The starting design is a 119-residue nanobody, modelled against a blue (type 1) copper domain-containing protein from Betaproteobacteria. Every structure and outcome here comes from computation, not measurement.

Target: MQFKPAALTVKRGDRVVWVNRDVVPHNATADKAFASPAIAPGASWATTVSKPGQHAYVCTLHPMMKATLAVK

Starting nanobody: QVKLEESGGGLVQAGRSLRLSCAASEHLDNFDYVGWFRQAPGKERESVAVIKIKGDKTSYADSVKGRFTISRDNAKKTLYLQMNSLKPEDTAVYYCAAISLSPGAKASWGQGTQVTVSS

Backbone model:
Amino acid sequence: MQFKPAALTVKRGDRVVWVNRDVVPHNATADKAFASPAIAPGASWATTVSKPGQHAYVCTLHPMMKATLAVK
Amino acid sequence: QVKLEESGGGLVQAGRSLRLSCAASEHLDNFDYVGWFRQAPGKERESVAVIKIKGDKTSYADSVKGRFTISRDNAKKTLYLQMNSLKPEDTAVYYCAAISLSPGAKASWGQGTQVTVSS
Repeated sequence: MQFKPAALTVKRGDRVVWVNRDVVPHNATADKAFASPAIAPGASWATTVSKPGQHAYVCTLHPMMKATLAVK
Repeated sequence: QVKLEESGGGLVQAGRSLRLSCAASEHLDNFDYVGWFRQAPGKERESVAVIKIKGDKTSYADSVKGRFTISRDNAKKTLYLQMNSLKPEDTAVYYCAAISLSPGAKASWGQGTQVTVSS
């Protein structure tokens, strides 16, 4: 269970999509930037990212599941 | 907080079978998902077999399809994993987990049981 890619760079205003290809729910949660609901198996969730900087995020169901979103 | 306790692990030869059990402190119907996960040395924890409680739908990792079977006994509050045709690559610590999505998403984990498959 991991985010792929584990590091992604995007521009302010980009729409970022998380697709769950696992058989269990996951979420993508960055405390000060975004928090997805539970993303069911086979489902996706998207958000528009506007705050520049590096945002570490985790799946709160699987805390060892970590990644970084860098917003320019 | 639900307590989960795995049992049934051990050392077995390739081609043989094991059955894992997970005893829960509350009814399995209280959760949204229950399942088995595993972690081999130096690898990430991965999903093995899962029951989605609503609809009683089972799902399997591709690597275990046709060899492993997840089941449950609601009266005994117990989840099972029947592991047939075991391979050395099935060697891992096996974890039972219960997932609730409401009111906030959380997972409860057992402490794991070791399965070692020798060639």

Numbering runs sequentially along each chain, not by an antibody scheme. The nanobody sits on a largely hydrophobic patch of loops. Its CDR1 and CDR2 cover target Val23, Val24 and Pro25, while CDR3 gathers around target Leu61. The framework joins in, with Phe37 against target Met1 and Val24, Trp109 against target His62, and hydrogen bonds from Arg45's backbone to target Met1 and from Ser47 to target Asp22.

Each variant makes substitutions in the best nanobody so far, called the baseline, and is compared with it.

## Variant 1: Gly104→Arg

Gly104, in CDR3, has no steady contact with the target. Replacing it with arginine is predicted to be harmless, but no gain. The long, charged side chain finds no partner in this version of the loop, and the baseline stays.

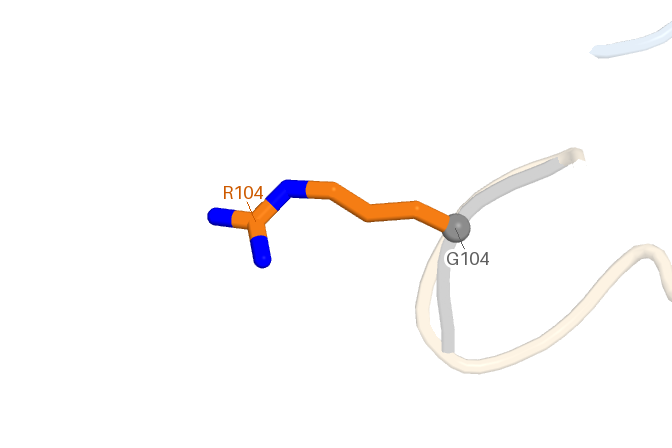
Gly104→Arg, with no target residue near enough to draw; close-ups show old side chains in gray, new ones in orange and target residues in blue. Each close-up shows one of several predicted models, with close polar atoms joined by dashes; the text follows the consensus of the predictions, so the two can differ.

## Variant 2: Asp29→Ser and Val50→Ala

Asp29 in CDR1 makes no lasting contact, while Val50 in CDR2 rests on target Val23 and Val24. The pair is predicted to be helpful and becomes the baseline. Ser29 stays off the target, and Ala50 keeps only target Val23. A smaller side chain may let the surfaces settle together, but the contacts don't explain the gain or say which substitution supplies it.

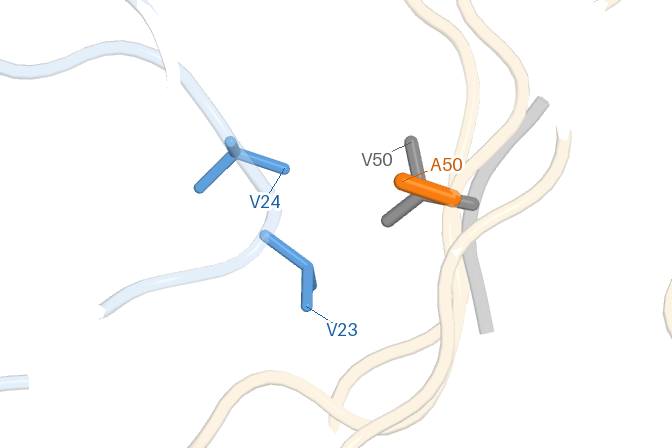
Val50→Ala beside target Val23 and Val24.

## Variant 3: Ser59→Met

Ser59, in CDR2, lies against target Val23. Methionine here is predicted to be harmless, and the baseline is unchanged. It adds a contact with target Pro41, while framework Glu44 loses target Gln2. The extra reach appears to buy little.

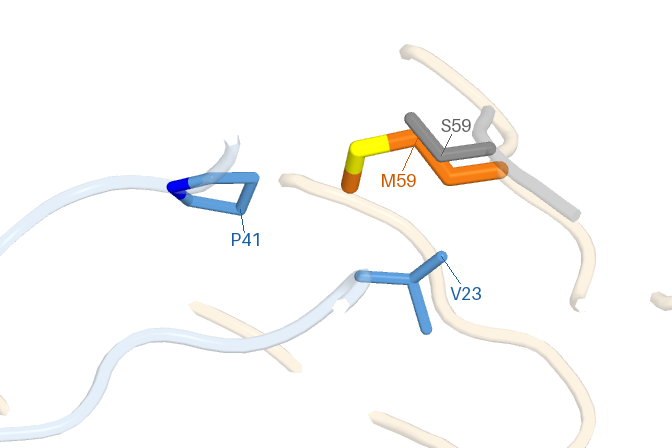
Ser59→Met with target Val23 and Pro41.

## Variant 4: Ile99→Leu

Ile99, in CDR3, touches target Val24 and Leu61. The switch to leucine is predicted to be helpful and is carried forward.

Leu99 keeps target Leu61, and the loop's contacts shift. Leu101 now meets that leucine too, Lys106 reaches target Pro63, and Ala107 forms a backbone-to-backbone hydrogen bond with target Leu61. Glu44, Ala105 and Trp109 each give up a contact. Moving the side chain's branch one carbon outward probably lets CDR3 seat better.

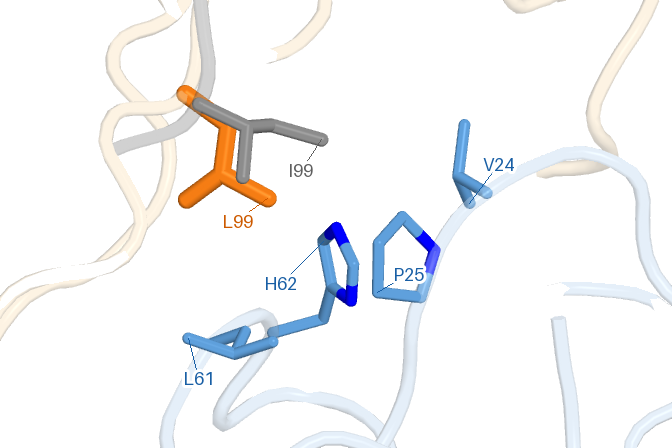
Ile99→Leu among target Val24, Pro25, Leu61 and His62.

## Variant 5: Gly104→Leu and Lys106→Pro

Gly104 is still free of the target, and Lys106 lies across target Leu61 and Pro63. Changing both is predicted to be helpful, giving a new baseline. Leu104 adds a hydrophobic contact with target Leu61, and Pro106 holds on to target Pro63. Proline restricts the backbone and may steady the loop, though either substitution could be responsible.

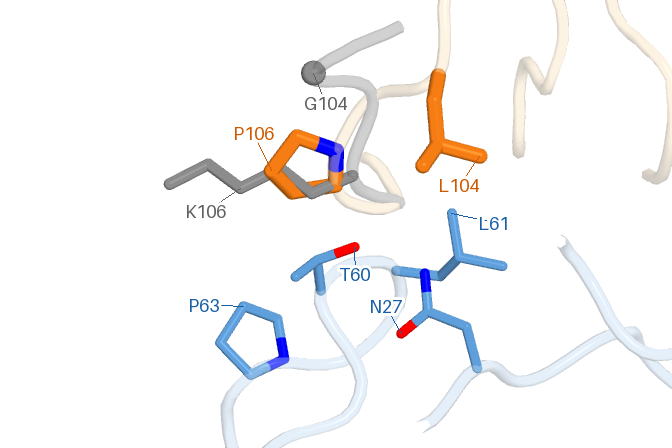
Gly104→Leu and Lys106→Pro near target Thr60, Leu61 and Pro63.

## Variant 6: Tyr33→Ser and Ala50→Leu

Tyr33, in CDR1, presses on target Pro25 and Pro41, and Ala50 now only grazes target Val23 and Val24. This pair is predicted to be very harmful and is dropped. No reliable binding pose emerges. Serine removes a ring that suits proline's flat face, and leucine may crowd the target's valines.

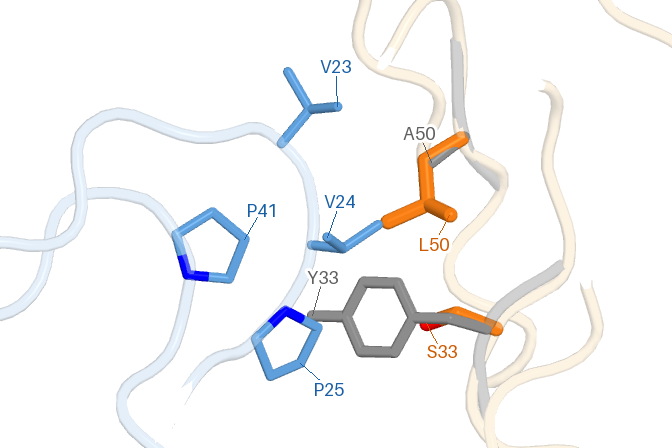
Tyr33→Ser and Ala50→Leu, overlaid on the baseline pose, with target Val23, Val24, Pro25 and Pro41.

## Variant 7: Leu104→Ile and Pro106→Val

Leu104 contacts target Leu61, and Pro106 contacts target Pro63. The two substitutions are predicted to be strongly harmful, so the baseline holds. Ile104 loses steady contact, Val106 merely brushes target Leu61, and Ala107's backbone hydrogen bond disappears. Ala105, Ala107 and Trp109 pick up packing contacts, but hydrophobicity alone does not seem to preserve the loop's fit.

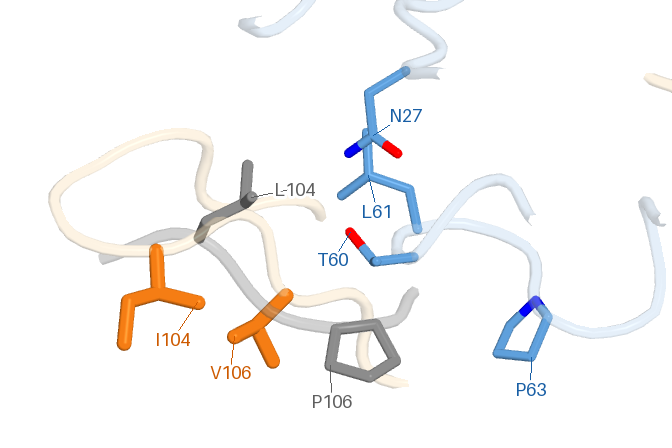
Leu104→Ile and Pro106→Val near target Thr60, Leu61 and Pro63.

## Variant 8: Leu99→Arg, Leu101→Thr and Ala105→Leu

In the baseline, Leu99 and Leu101 both touch target Pro25 and Leu61, while Ala105 skims target Thr60 and Leu61. The trio is predicted to be very harmful and is discarded. With no trustworthy pose to inspect, one plausible cause is the charge that Arg99 brings between two nonpolar target residues.

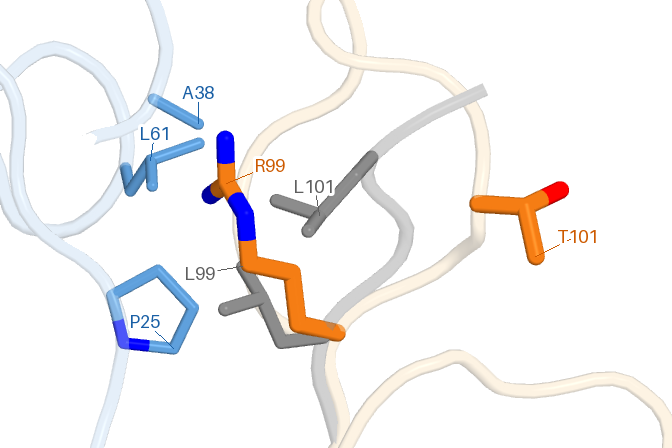
Leu99→Arg and Leu101→Thr, overlaid on the baseline pose, with target Pro25, Ala38 and Leu61.

## Variant 9: Ser59→Tyr and Pro106→Ser

Ser59 sits on target Val23, and Pro106 on target Pro63. Together, these substitutions are predicted to be severely harmful, and neither is kept. Tyr59 reaches target Pro41, as methionine did, but Ser106 lets go of target Pro63. Despite a new hydrogen bond from Ala105's backbone to target Thr60, both Leu104's packing and Ala107's bond to target Leu61 are lost. A looser CDR3 may be the cause.

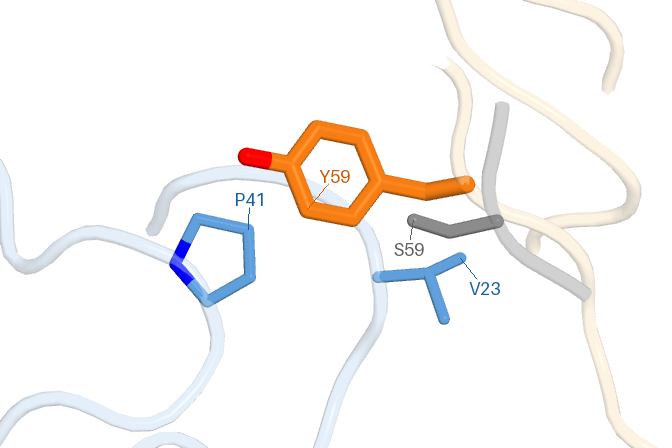
Ser59→Tyr with target Val23 and Pro41.

## Variant 10: Tyr33→Phe, Leu101→Ala and Leu104→Phe

Tyr33 covers target Pro25 and Pro41, Leu101 touches target Pro25 and Leu61, and Leu104 also meets target Leu61. The combination is predicted to be very harmful and is set aside. Phe33 keeps both prolines and adds target Val24, but Ala101 loses contact and Phe104 shifts to target Thr60. Framework Arg45 also releases target Met1. Uncovering target Leu61 with little in return may contribute.

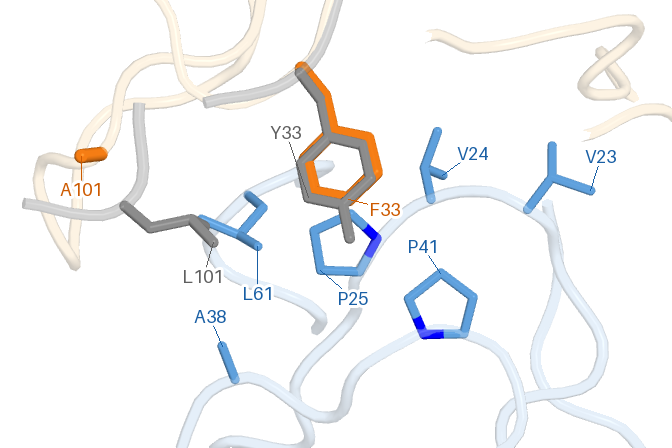
Tyr33→Phe and Leu101→Ala with target Val24, Pro25, Pro41 and Leu61.

## Variant 11: Leu99→Val and Pro106→Gln

Leu99 bridges target Pro25 and Leu61, and Pro106 rests on target Pro63. This variant is predicted to be strongly harmful and goes no further. The shorter Val99 keeps only target Leu61, and Gln106 misses target Pro63. Ala105 and Ala107 take over from Leu101 and Leu104 against target Leu61, and Ala107's hydrogen bond breaks. That bond has gone with each replacement of Pro106, suggesting the proline helps position it.

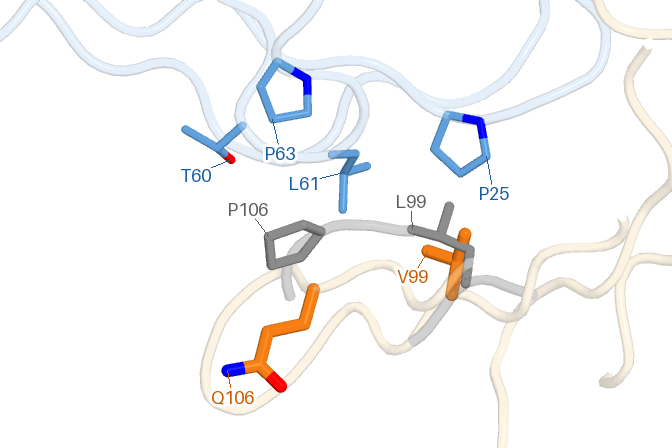
Leu99→Val and Pro106→Gln with target Pro25, Leu61 and Pro63.

## Variant 12: Leu104→Gln and Ala107→His

Both old residues engage target Leu61, Leu104 by packing and Ala107 through its backbone. The pair is predicted to be harmful, and the baseline stands. Yet both contacts survive, and more appear. Gln104 hydrogen-bonds to target Asn27 and touches target Ala38, while His107 packs against target Val24 and His62 and hydrogen-bonds to the latter. The contacts don't explain the loss, though burying polar groups may cost more than these bonds return.

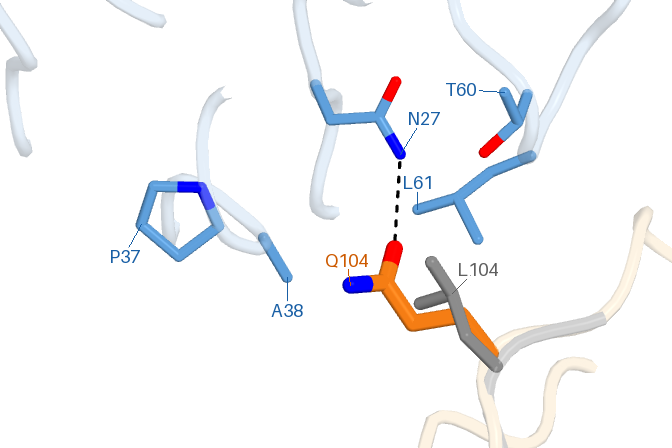
Leu104→Gln near target Asn27, Ala38 and Leu61.

## Variant 13: Tyr33→Leu and Ala105→Ser

Tyr33 spans target Pro25 and Pro41, whereas Ala105 hardly meets target Thr60 and Leu61. The result is predicted to be very harmful and is not kept. Ser105 stays just as marginal, but Leu33 touches only target Val24. Losing the aromatic ring against the two prolines is the likelier explanation.

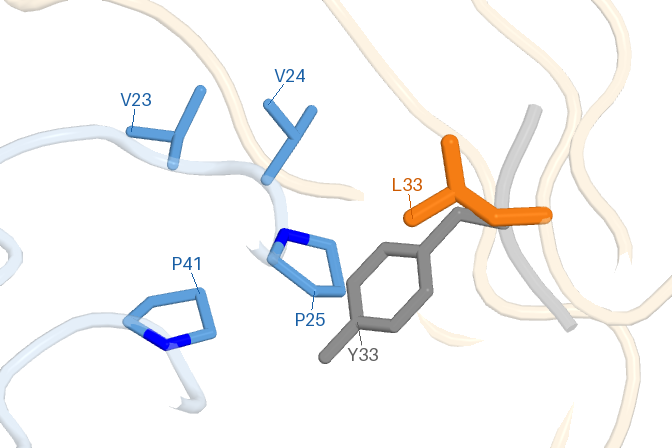
Tyr33→Leu with target Val24, Pro25 and Pro41.

## Variant 14: Ala105→Leu

Ala105, at the fringe of target Thr60 and Leu61, now changes alone. Leucine is predicted to be harmless, leaving the baseline in place. It only brushes target Leu61, so there seems to be spare room here. This points to the other two substitutions as the trouble in variant 8.

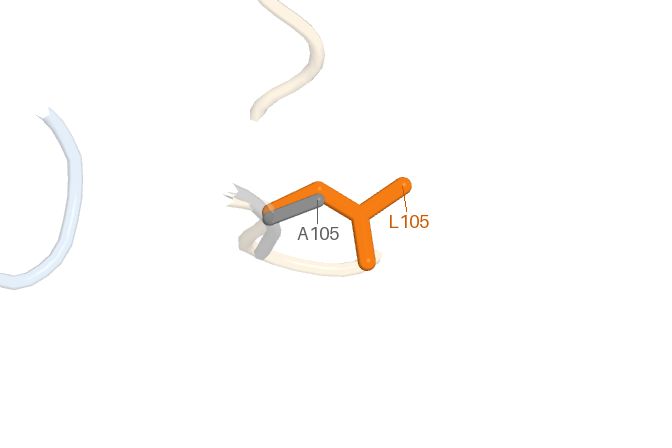
Ala105→Leu, with no target residue close enough to show.

## Variant 15: Ser59→Ile and Ala107→Tyr

Ser59 touches target Val23, and Ala107 shares its backbone hydrogen bond with target Leu61. Enlarging both is predicted to be severely harmful, and the variant is dropped. It yields no dependable pose. Since position 59 accepted methionine, the likelier culprit is a bulky tyrosine where the two backbones come close.

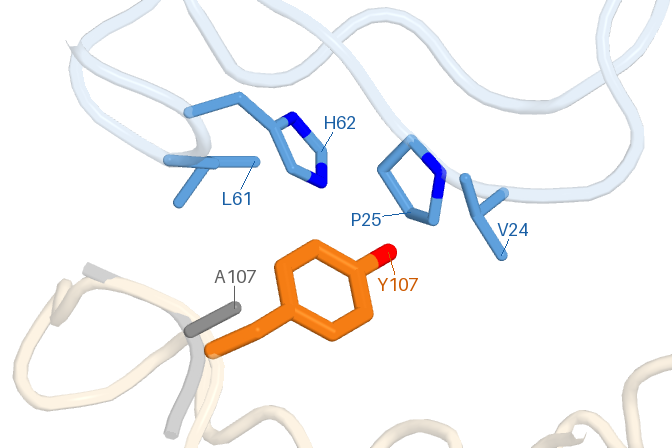
Ala107→Tyr with target Val24, Pro25, Leu61 and His62.

## Variant 16: Gly55→Val, Leu101→Arg and Leu104→Arg

Gly55, in CDR2, has no steady contact. Leu101 lies on target Pro25 and Leu61, and Leu104 on target Leu61. The three substitutions are predicted to be helpful and form the new baseline.

Neither Val55 nor Arg101 holds the target, but Arg104 hydrogen-bonds to target Thr29 and the backbone of target Ser36, with a further backbone hydrogen bond involving target Thr60. Tyr33 gains target Val24. Arginine's length and multiple donors suit this polar rim and may outweigh the lost packing, although its share is not isolated. It found no partner in variant 1, so the intervening changes may have brought the rim within reach.

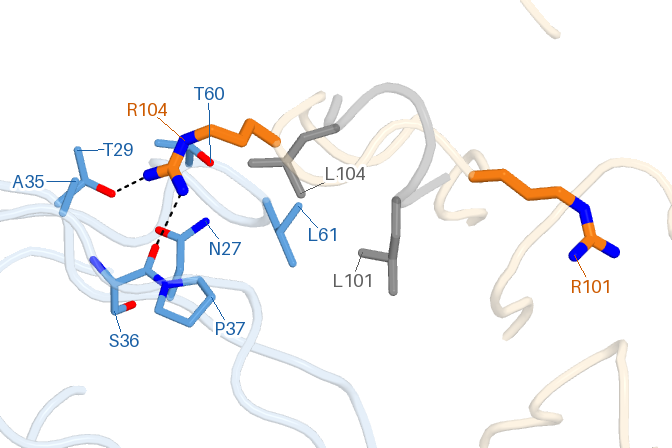
Leu101→Arg and Leu104→Arg near target Thr29, Ser36, Thr60 and Leu61.

## Variant 17: Ala107→Asp

Ala107 still bonds through its backbone to target Leu61. Aspartate is predicted to be very harmful and is rejected. It keeps that bond and adds packing and a hydrogen bond with target His62, while Trp109 loses target Met64. As with histidine and tyrosine, a larger, more polar side chain seems ill suited to this close, mostly nonpolar spot.

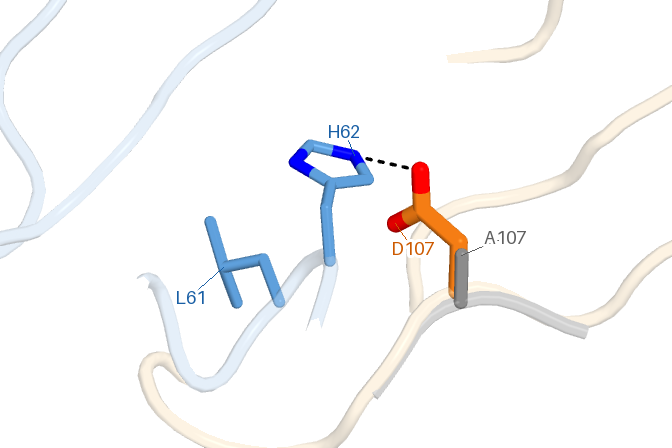
Ala107→Asp beside target Leu61 and His62.

## Variant 18: Tyr33→Phe, Pro103→Phe and Arg104→Lys

Tyr33 covers target Val24, Pro25 and Pro41, Pro103 grazes target Asn27, Ala38 and Leu61, and Arg104 makes its hydrogen bonds at the rim. This set is predicted to be harmful and is not adopted. Phe33 retains the same contacts and Phe103 packs on target Pro25, Ala38 and Leu61, but Lys104 finds no steady partner. Lysine keeps the charge without arginine's branched set of donors, which may account for the loss.

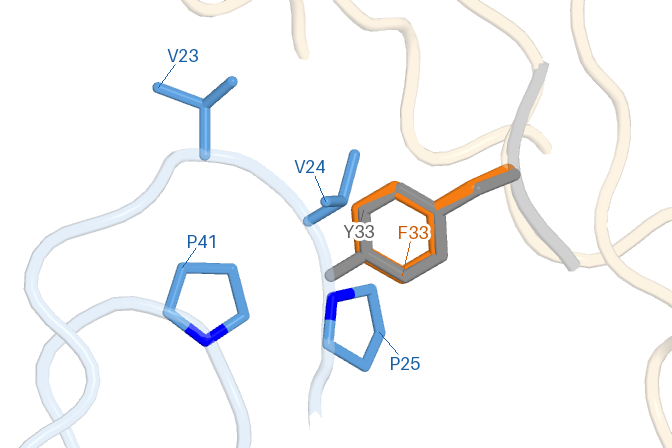
Tyr33→Phe with target Val23, Val24, Pro25 and Pro41.

## What the target favors

The best design is variant 16, predicted to bind far better than the start, with a confidently modelled interface. It carries Asp29→Ser, Val50→Ala, Gly55→Val, Ile99→Leu, Leu101→Arg, Gly104→Arg and Lys106→Pro.

Final nanobody: QVKLEESGGGLVQAGRSLRLSCAASEHLSNFDYVGWFRQAPGKERESVAAIKIKVDKTSYADSVKGRFTISRDNAKKTLYLQMNSLKPEDTAVYYCAALSRSPRAPASWGQGTQVTVSS

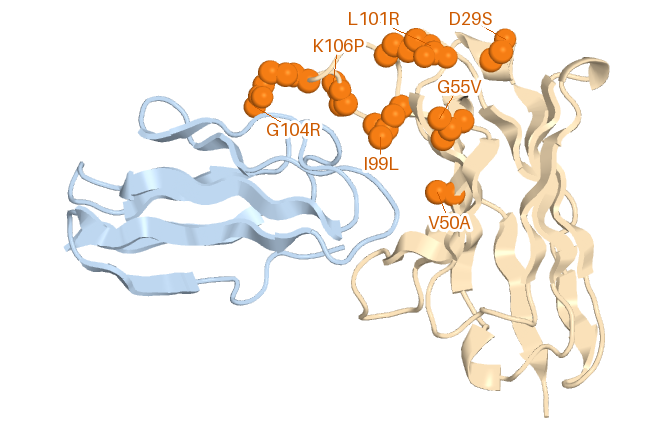
The final complex, with the target in pale blue, the nanobody in pale orange and side chains that differ from the start as orange spheres.

The predictions favor a closely fitted hydrophobic center: the ring of Tyr33 over target Val24, Pro25 and Pro41, Leu99 between target Pro25 and Leu61, and Pro106 against target Pro63. They favor a small Ala107, bonded through its backbone to target Leu61, and probably a small residue at binder position 50. At the rim, with the rest of CDR3 in place, they favor Arg104 reaching target Thr29, Ser36 and Thr60. Framework Phe37, Arg45, Ser47 and Trp109, never substituted, complete the interface around target Met1, Asp22, Val24 and Met64.

Binder positions 59 and 105 accept methionine and leucine, respectively, without gain. The predictions argue against losing the ring at 33, shortening or charging 99, replacing Pro106, or putting bulk or charge at 107, though most of that evidence comes from combined substitutions. Extra contacts are worth little to this target if they come at the expense of that central fit.